# Substitutions in an antibody Fv modelled against a Bacillota response regulator receiver protein

The starting design was an antibody Fv that sat across several strands and the adjoining loops of its target, a response regulator receiver protein from Bacillota.

Target: MKLSMEEISHENEEEVIVRCYDTQEKWVEAIRAVTAGEVSVSAFAGEKAYRLKLSDIYYFEIVDGCSFLYCEKSVFECRQKLYEFEELCRSSMLFRCSKSMILNADKIQYVRPSVSGRFEATLTNNEKVIISRQYGGELKRLLGV

Starting design: VH: DVQLQESGPSLVKPSQTLSLTCSVTGDSISSDVWSWIRKFPGNRLEYMGFVYLQGFIKYNPSLKSRISITRDTSKNQYYLDLNSVTTEDTATYYCANTRYGYWGQGTLVTVSA VL: DIVLTQSPATLSVTPGNSVSLSCRASQSVDAFLHWYQQKSHESPRLLIKYADTLQSGIPSRFSGSGSGTDFTLSINSVETEDFGMYFCQQSYSSPRTFGGGTKLEIK

Predicted complex (target, then binder):
């Protein structure tokens, strides 16, 4: 495999060109991750469409077959199913905290134990959410506890 | 501690609008999800729609041209309007918060000439 | 719309025996399958959420299992208060849909 490198003037945009047999190979995915900007998702409020950065999302929730994204002050409809949104979040601080919810660990102010091995998380906007016992291991991993 | 109670007419004529009220105590309808569900003769249940945070509303597509769900947060009530009813709309109507399993008692509405 | 098919339509059982009620979805609903009981002249009562999560106040003789398309509600040692209608309901895809129900009756 050849590596070609070229210094360019500041007038031009930097780029990475990958010539490979399969764009789904692990080394290609690693380069995609390095060159990718912050991941975003489409969100909707009525007829208005938005692009939301994952870092601005507090949590994602399935409510009665519909997907919603919760931000600091606003709620948006999302067209991603739970499994699709979970896949989108794999390299992020968002984790599955219950059977219907994906929570952004960067938005947790503090956690406290609750009944039956559950945790109550208070978010930076003072909203409280429950982390089910089944998903407590991922919380501990992300928070380093 | 959360209680839901349906109210409205028990008899509606064909082509009229069926209008029901759900009164909620023990929680605020401005938070969480609040739904309408009906049970037809013969035990078939149909989810009609819901209202959610910030006024998001979703309807069952089979009813979308006829259904309206609204709310009044100052009265802690939400409403069902079903337009152009037929005898096939005869059912027991429930209001519910299905996230936590709270249901009203149900009200039978008969559509008959 | 996702169709939920419940079987059997009617299940006769002697109190003290155990039963299993089936719900099959026309396409995967992941674990977004819930179970309700409805007795005559009463509102539906939520028993199980998300296939296997027993709700507060529901006797431990009730349990749920399954994922994807095939789901089971089990009642271990049926009591006389358990007779009535049982519905499954999915919340995976809008609109939410219900199964046709299983009537549990005394043998």
């Amino acid at each position: 495999m050849k590596l070609s490198m070229e210094e360019i003037s500041h007038e031009n945009e930097e780029e990475v060109i990958v010539r490979c047999y399969d764009t789904q190979e692990k080394w290609v995915e690693a380069i995609r991750a390095v060159t990718a900007g912050e991941v975003s998702v489409s969100a909707f409020a009525g007829e208005k469409a938005y692009r939301l950065k994952l870092s601005d999302i507090y949590y994602f929730e399935i409510v009665d077959g519909c997907s919603f994204l919760y931000c600091e002050k606003s709620v948006f409809e999302c067209r991603q199913k739970l499994y699709e949104f979970e896949e989108l979040c794999r390299s992020s601080m968002l984790f599955r905290c219950s059977k219907s919810m994906i929570l952004n660990a960067d938005k947790i102010q503090y956690v406290r134990p609750s009944v039956s091995g559950r945790f109550e998380a208070t978010l930076t906007n003072n909203e409280k959410v429950i982390i089910s016992r089944q998903y407590g291991g991922e919380l501990k991993r992300l928070l380093g506890v | 501690d959360v209680q839901l109670q349906e109210s409205g007419p028990s008899l509606v004529k064909p082509s009229q609008t069926l209008s029901l009220t759900c009164s909620v105590t023990g929680d605020s309808i401005s938070s969480d999800v609040w739904s309408w569900i009906r049970k037809f003769p013969g035990n078939r249940l149909e989810y009609m729609g819901f209202v959610y945070l910030q006024g998001f509303i979703k309807y069952n597509p089979s009813l979308k041209s006829r259904i309206s769900i609204t709310r009044d947060t100052s009265k802690n009530q939400y409403y069902l309007d079903l337009n152009s009813v037929t005898t096939e709309d005869t059912a027991t109507y429930y209001c519910a918060n299905t996230r936590y399993g709270y249901w009203g008692q149900g009200t039978l509405v008969t559509v008959s000439a | 719309d996702i169709v939920l098919t419940q079987s059997p339509a009617t299940l006769s059982v002697t109190p003290g025996n155990s039963v299993s009620l089936s719900c099959r979805a026309s396409q995967s609903v992941d674990a977004f399958l819930h179970w309700y009981q409805q007795k005559s002249h009463e509102s539906p009562r939520l028993l199980i959420k998300y296939a296997d999560t027993l709700q507060s106040g529901i006797p431990s003789r009730f349990s749920g299992s399954g994922s994807g398309t095939d789901f089971t509600l089990s009642i271990n040692s049926v009591e006389t208060e358990d007779f009535g209608m049982y519905f499954c309901q999915q919340s995976y895809s809008s609109p939410r849909t219900f199964g046709g129900g299983t009537k549990l009756e005394i043998k």

All structures and changes in binding were computed, and none was checked by experiment. Numbering is sequential along each chain, and binder residues are marked VH or VL.

Target Asp64 accepted hydrogen bonds from VH Ser35, Tyr47 and Thr98 and formed a salt bridge with VL Arg96. CDR-H2 covered target Val63, Phe68 and Val75, while VH Lys58 and Arg99 paired with target Glu77 and Glu61, respectively. VL Phe32, Tyr50 and Asp52 met the loop bearing target Lys99 and Ser100.

## Round 1: VH F50L/T98L

VH F50L/T98L ranked far lower than the starting design, which remained the current lead. VH Phe50 had rested against target Asp64 and Cys66, and VH Thr98 had hydrogen-bonded to Asp64. The variant could not be placed reliably. Leucine cannot replace a hydroxyl beside a carboxylate, but either substitution could have been responsible.

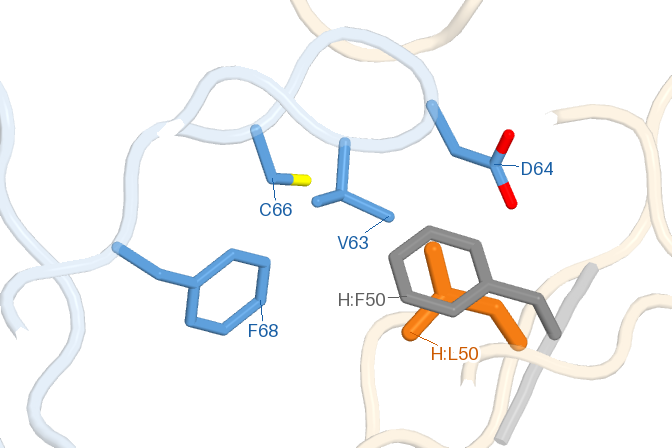
VH F50L is shown with target Val63, Asp64, Cys66 and Phe68, the old side chain in gray, the new in orange and the target's residues in blue. These views use one predicted model apiece and draw its polar contacts as dashes; the description keeps to bonds found in a majority of the models.

## Round 2: VL F32Y/Y92W

With VL F32Y/Y92W, computed binding went down, and the pair was dropped. VL Phe32 had contacted target Ile62, Leu82 and Ser100, and the VL Tyr92 backbone had hydrogen-bonded to target Lys81. Both replacements were larger, so crowding is possible, but no dependable model of the complex emerged.

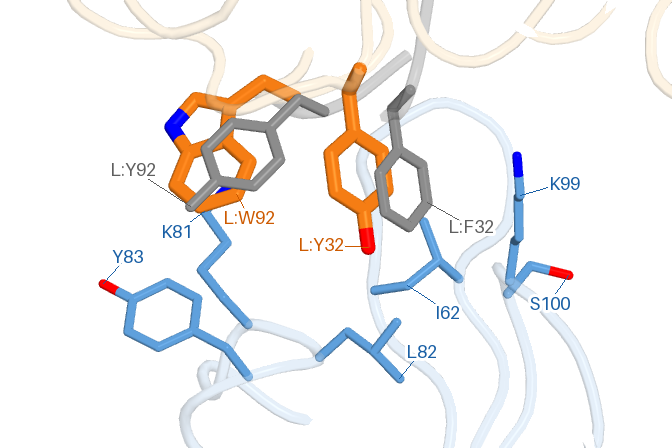
VL F32Y/Y92W is shown near target Ile62, Lys81, Leu82 and Ser100.

## Round 3: VL D30E

VL D30E was predicted to be neutral and was not kept. VL Asp30 had no consistent partner, and the longer glutamate only grazed target Tyr83, apparently too lightly to matter.

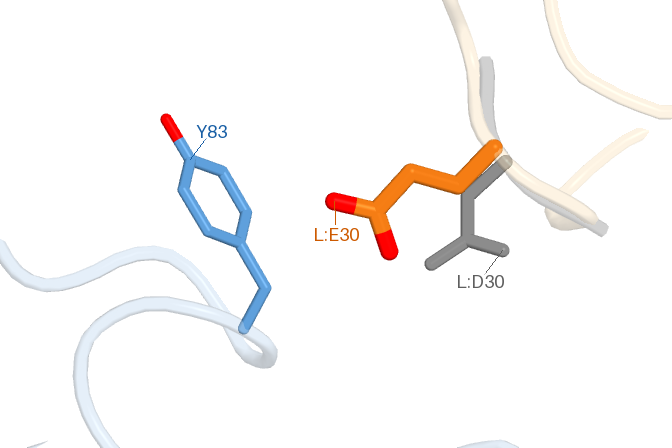
VL D30E is shown beside target Tyr83.

## Round 4: VH Y52H/Q54A

VH Y52H/Q54A strengthened the modelled interaction and became the current lead. VH Tyr52 had hydrogen-bonded to target Glu61 and lain against Val63 and Phe68. Histidine kept the Phe68 contact and engaged target Tyr70 through both packing and a hydrogen bond. VH Ala54 still touched target Val75 but gave up glutamine's hydrogen bonds to the Lys73 and Val75 backbone. A compact polar ring may suit this aromatic patch, although the two substitutions' contributions were not separated.

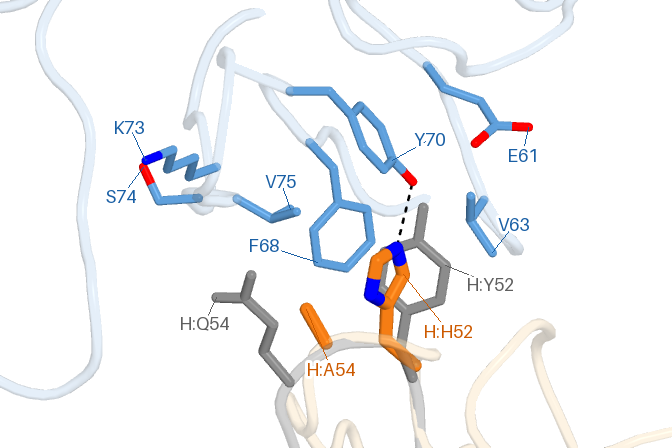
VH Y52H/Q54A is shown with target Glu61, Phe68, Tyr70 and Val75.

## Round 5: VL S91G/R96H

VL S91G/R96H ranked about level with the current lead and was set aside. Glycine preserved the hydrogen bond to target Gly65, which involved only backbone atoms. VL His96 stayed against target Asp64, exchanging arginine's salt bridge for a hydrogen bond to its backbone. This suggested that the charge pair was replaceable.

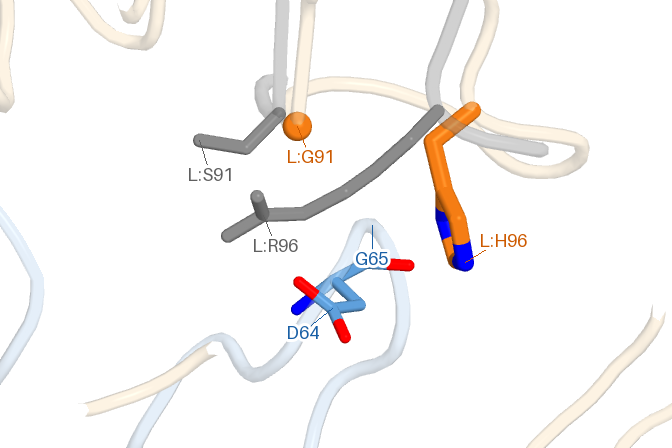
VL S91G/R96H is shown beside target Asp64 and Gly65.

## Round 6: VH F56G

VH F56G was predicted to be strongly deleterious and was rejected. The VH Phe56 ring had spanned target Ala45, Phe68, Val75, Phe76 and Glu77, whereas glycine made no lasting contact. VH His52 also lost its hold on target Tyr70. Uncovering this largely nonpolar surface, and perhaps loosening CDR-H2, probably accounted for the drop.

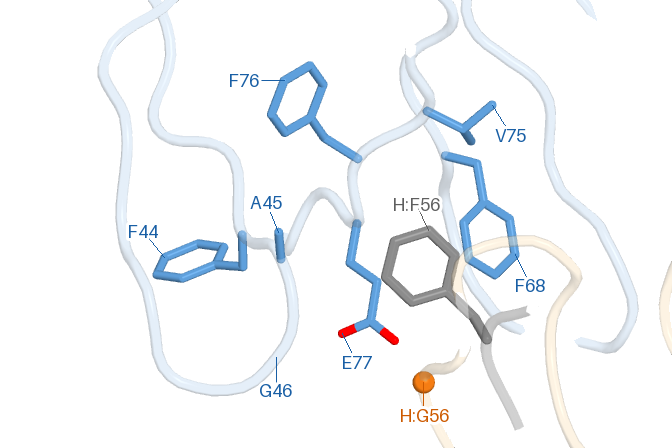
VH F56G is shown with target Ala45, Phe68, Val75, Phe76 and Glu77.

## Round 7: VL S93R

After VL S93R, computed binding was essentially unchanged, and the current lead stood. Serine had only brushed target Gly65 and Lys81. Arginine brought a like charge near that lysine, offering no evident attraction, though its flexibility may have limited the repulsion.

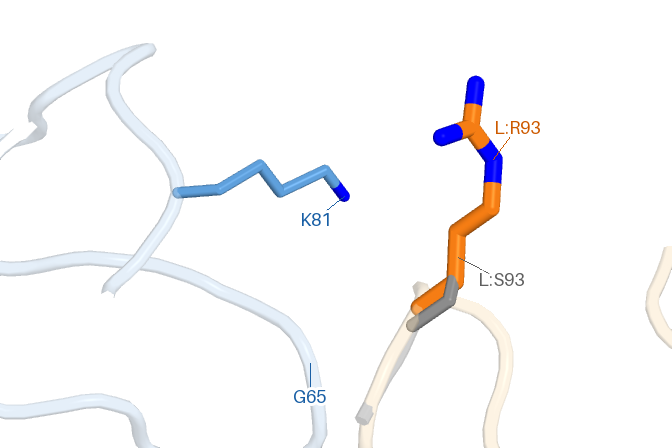
VL S93R is shown near target Gly65 and Lys81.

## Round 8: VL D52E

VL D52E was expected neither to help nor to hurt and was not adopted. Both acids formed a salt bridge with target Lys99, whose flexible side chain presumably accommodated either length.

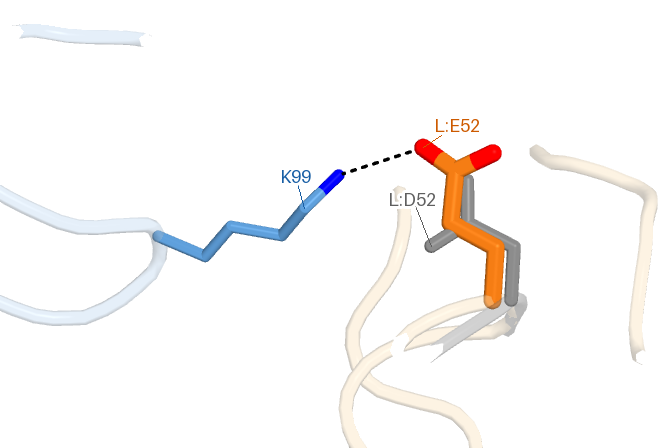
VL D52E is shown beside target Lys99.

## Round 9: VH H52L

VH H52L made the modelled interaction much weaker, so histidine stayed. Its ring had lain against target Phe68 and Tyr70 and hydrogen-bonded to the latter. Leucine is branched and has no polar group, which may fit poorly there, but its contacts could not be modelled with confidence.

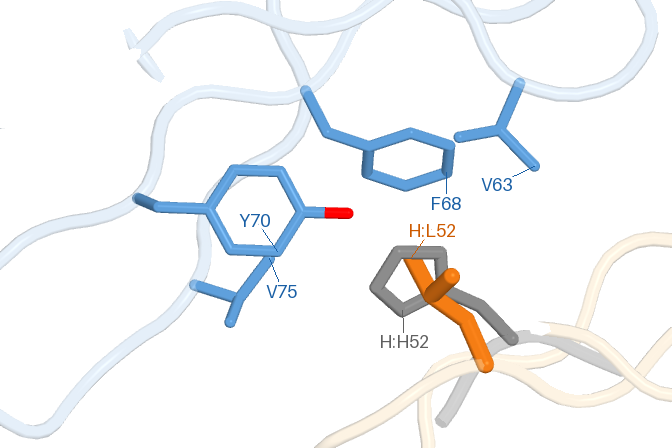
VH H52L is shown with target Val63, Phe68, Tyr70 and Val75.

## Round 10: VH F56S

With VH F56S, computed binding fell sharply, and the variant was discarded. Serine made a hydrogen bond to target Glu77 but lost the ring's broad packing around target Phe68 and Val75. The polar contact was apparently a poor exchange for buried hydrophobic surface.

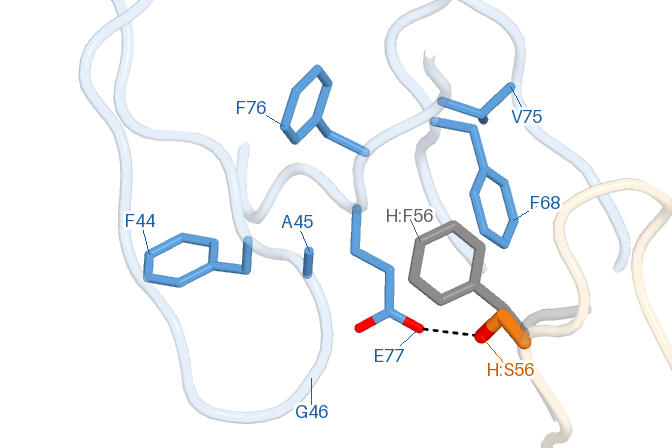
VH F56S is shown near target Ala45, Phe68, Val75 and Glu77.

## Round 11: VH F56V

VH F56V ranked far below the current lead, which was retained. Valine reached target Phe68 and Glu77 but not Ala45, Val75 or Phe76. Considered alongside glycine and serine, it implied that this site needed the ring's size and reach as well as its hydrophobicity.

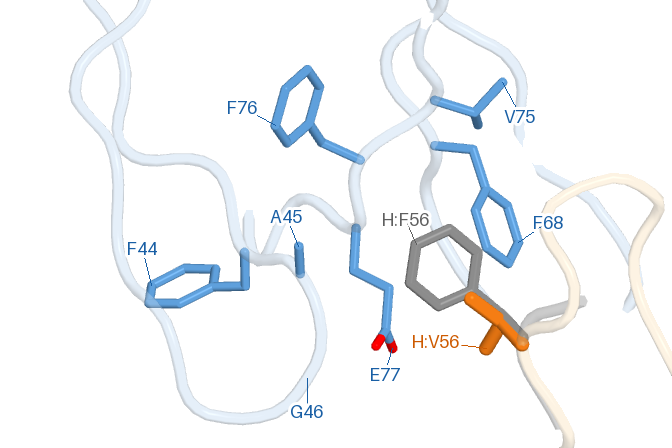
VH F56V is shown with target Ala45, Phe68, Val75, Phe76 and Glu77.

## Round 12: VL R96M

VL R96M was predicted to be beneficial and joined VH Y52H/Q54A in the current lead. Methionine remained against target Asp64 without the salt bridge. Nearby, VL Ser94 gained a backbone-to-backbone hydrogen bond with target Gly65, and VL Tyr92 settled against target Lys81. Because VH already supplied polar partners for Asp64, a flexible nonpolar side chain may have filled the space at a lower desolvation cost than arginine or histidine.

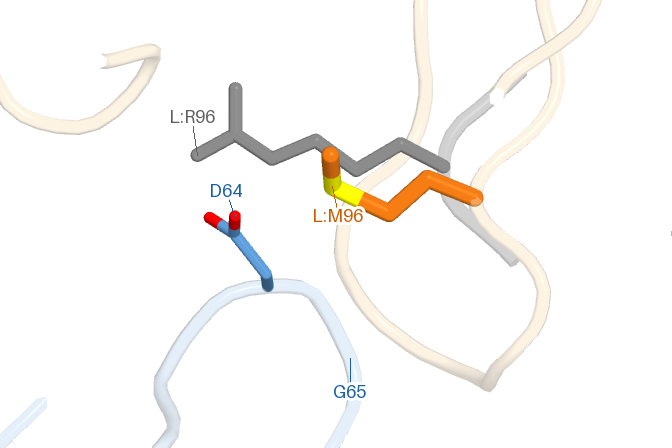
VL R96M is shown beside target Asp64 and Gly65.

## Round 13: VH H52A/VL Y50L

VH H52A/VL Y50L was expected to hurt binding and was not carried forward. Alanine lost histidine's contacts with target Phe68 and Tyr70, although VH Leu53 now touched Tyr70. VL Leu50 kept tyrosine's backbone hydrogen bond and packing with target Lys99. The contacts pointed toward the VH substitution, but neither was tested alone.

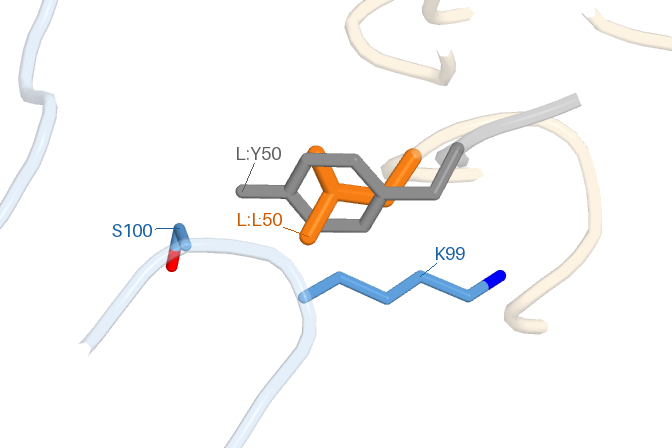
VL Y50L is shown with target Lys99 and Ser100.

## Round 14: VH F56N/VL T53Y

For VH F56N/VL T53Y, the modelled interaction was far weaker, leaving the current lead in place. Of the ring's partners, asparagine retained only target Phe68. VL Thr53 had skimmed target Lys99, whereas tyrosine hydrogen-bonded to target Arg118. The loss resembled those of the other VH Phe56 replacements, though a VL contribution could not be excluded.

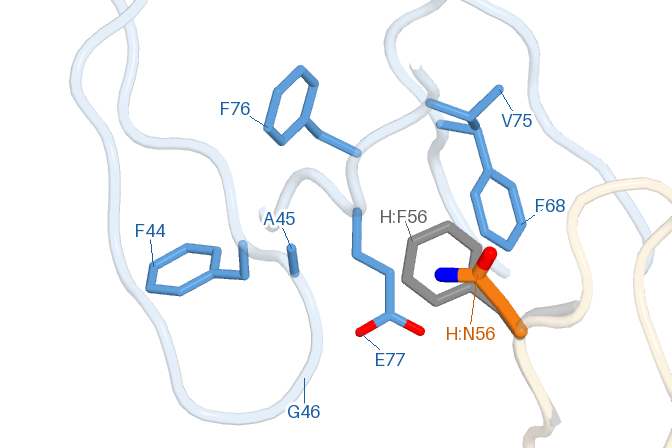
VH F56N is shown near target Ala45, Phe68, Val75 and Phe76.

## Round 15: VL F32L

VL F32L raised computed binding and was added to the current lead. Leucine kept phenylalanine's contact with target Ile62 and exchanged Leu82 and Ser100 for Lys99. VL Asp30 gained a salt bridge with target Arg96, VL Ala31 met target Lys99, and VL Tyr50 hydrogen-bonded to target Ser100, while VL Tyr92 lost its packing against target Lys81. The smaller side chain may have let CDR-L1 settle closer.

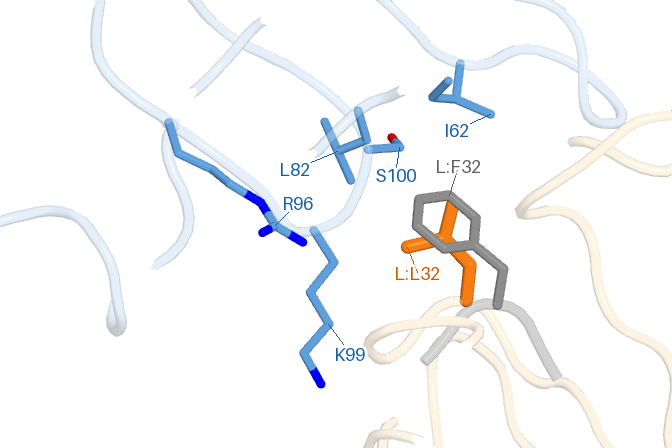
VL F32L is shown with target Ile62, Leu82, Arg96, Lys99 and Ser100.

## Round 16: VL Y50H/T53Y

VL Y50H/T53Y made little difference to predicted binding and was not retained. Histidine kept the contacts with target Lys99 but lost those with Ser100. VL Tyr53 replaced threonine's glancing contact with target Lys99 by packing and hydrogen bonding with target Arg118. The gain and loss may have cancelled.

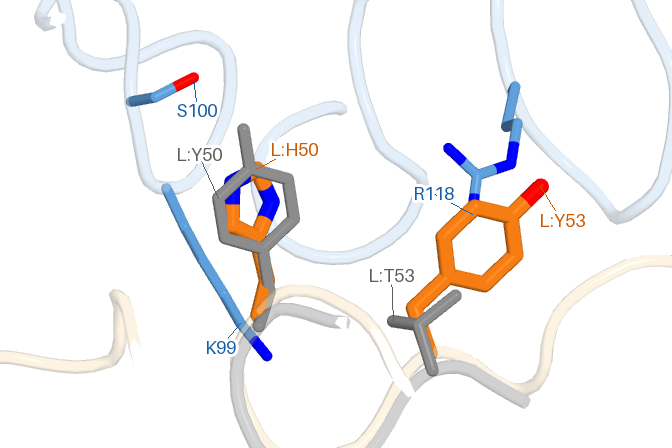
VL Y50H/T53Y is shown near target Lys99, Ser100 and Arg118.

## The final design and the target's preferences

The best design carried VH Y52H/Q54A and VL F32L/R96M. It ranked far higher than the start in predicted binding, and its interface was modelled with confidence.

Final design: VH: DVQLQESGPSLVKPSQTLSLTCSVTGDSISSDVWSWIRKFPGNRLEYMGFVHLAGFIKYNPSLKSRISITRDTSKNQYYLDLNSVTTEDTATYYCANTRYGYWGQGTLVTVSA VL: DIVLTQSPATLSVTPGNSVSLSCRASQSVDALLHWYQQKSHESPRLLIKYADTLQSGIPSRFSGSGSGTDFTLSINSVETEDFGMYFCQQSYSSPMTFGGGTKLEIK

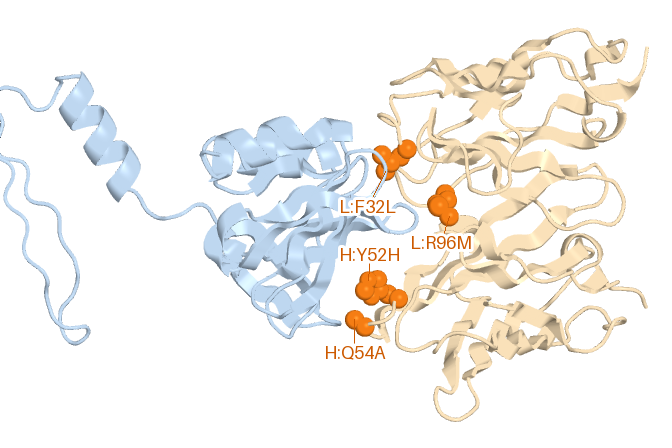
The whole final complex is shown with the target pale blue, the binder pale orange and the side chains that differ from the start as orange spheres.

The predictions favored a large aromatic side chain at VH 56, covering the patch around target Phe68 and Val75, and histidine at VH 52 against target Tyr70, accompanied by alanine at VH 54. Around target Asp64, the favored arrangement combined hydrogen bonds from VH Tyr47 and Thr98 with nonpolar packing from VH Phe50 and VL Met96. A medium-sized aliphatic residue was preferred at VL 32, beside target Ile62. Complementary charges completed the interface: VH Lys58 and Arg99 faced target Glu77 and Glu61, and VL Asp30 and Asp52 faced target Arg96 and Lys99.

The predictions argued most clearly against shrinking VH Phe56, placing leucine at VH 52, or replacing VH Phe50 and Thr98 together with leucines. They also disfavored enlarging VL 32 and 92 together, and showed no advantage in longer acids at VL 30 or 52, or in a positive charge beside target Lys81.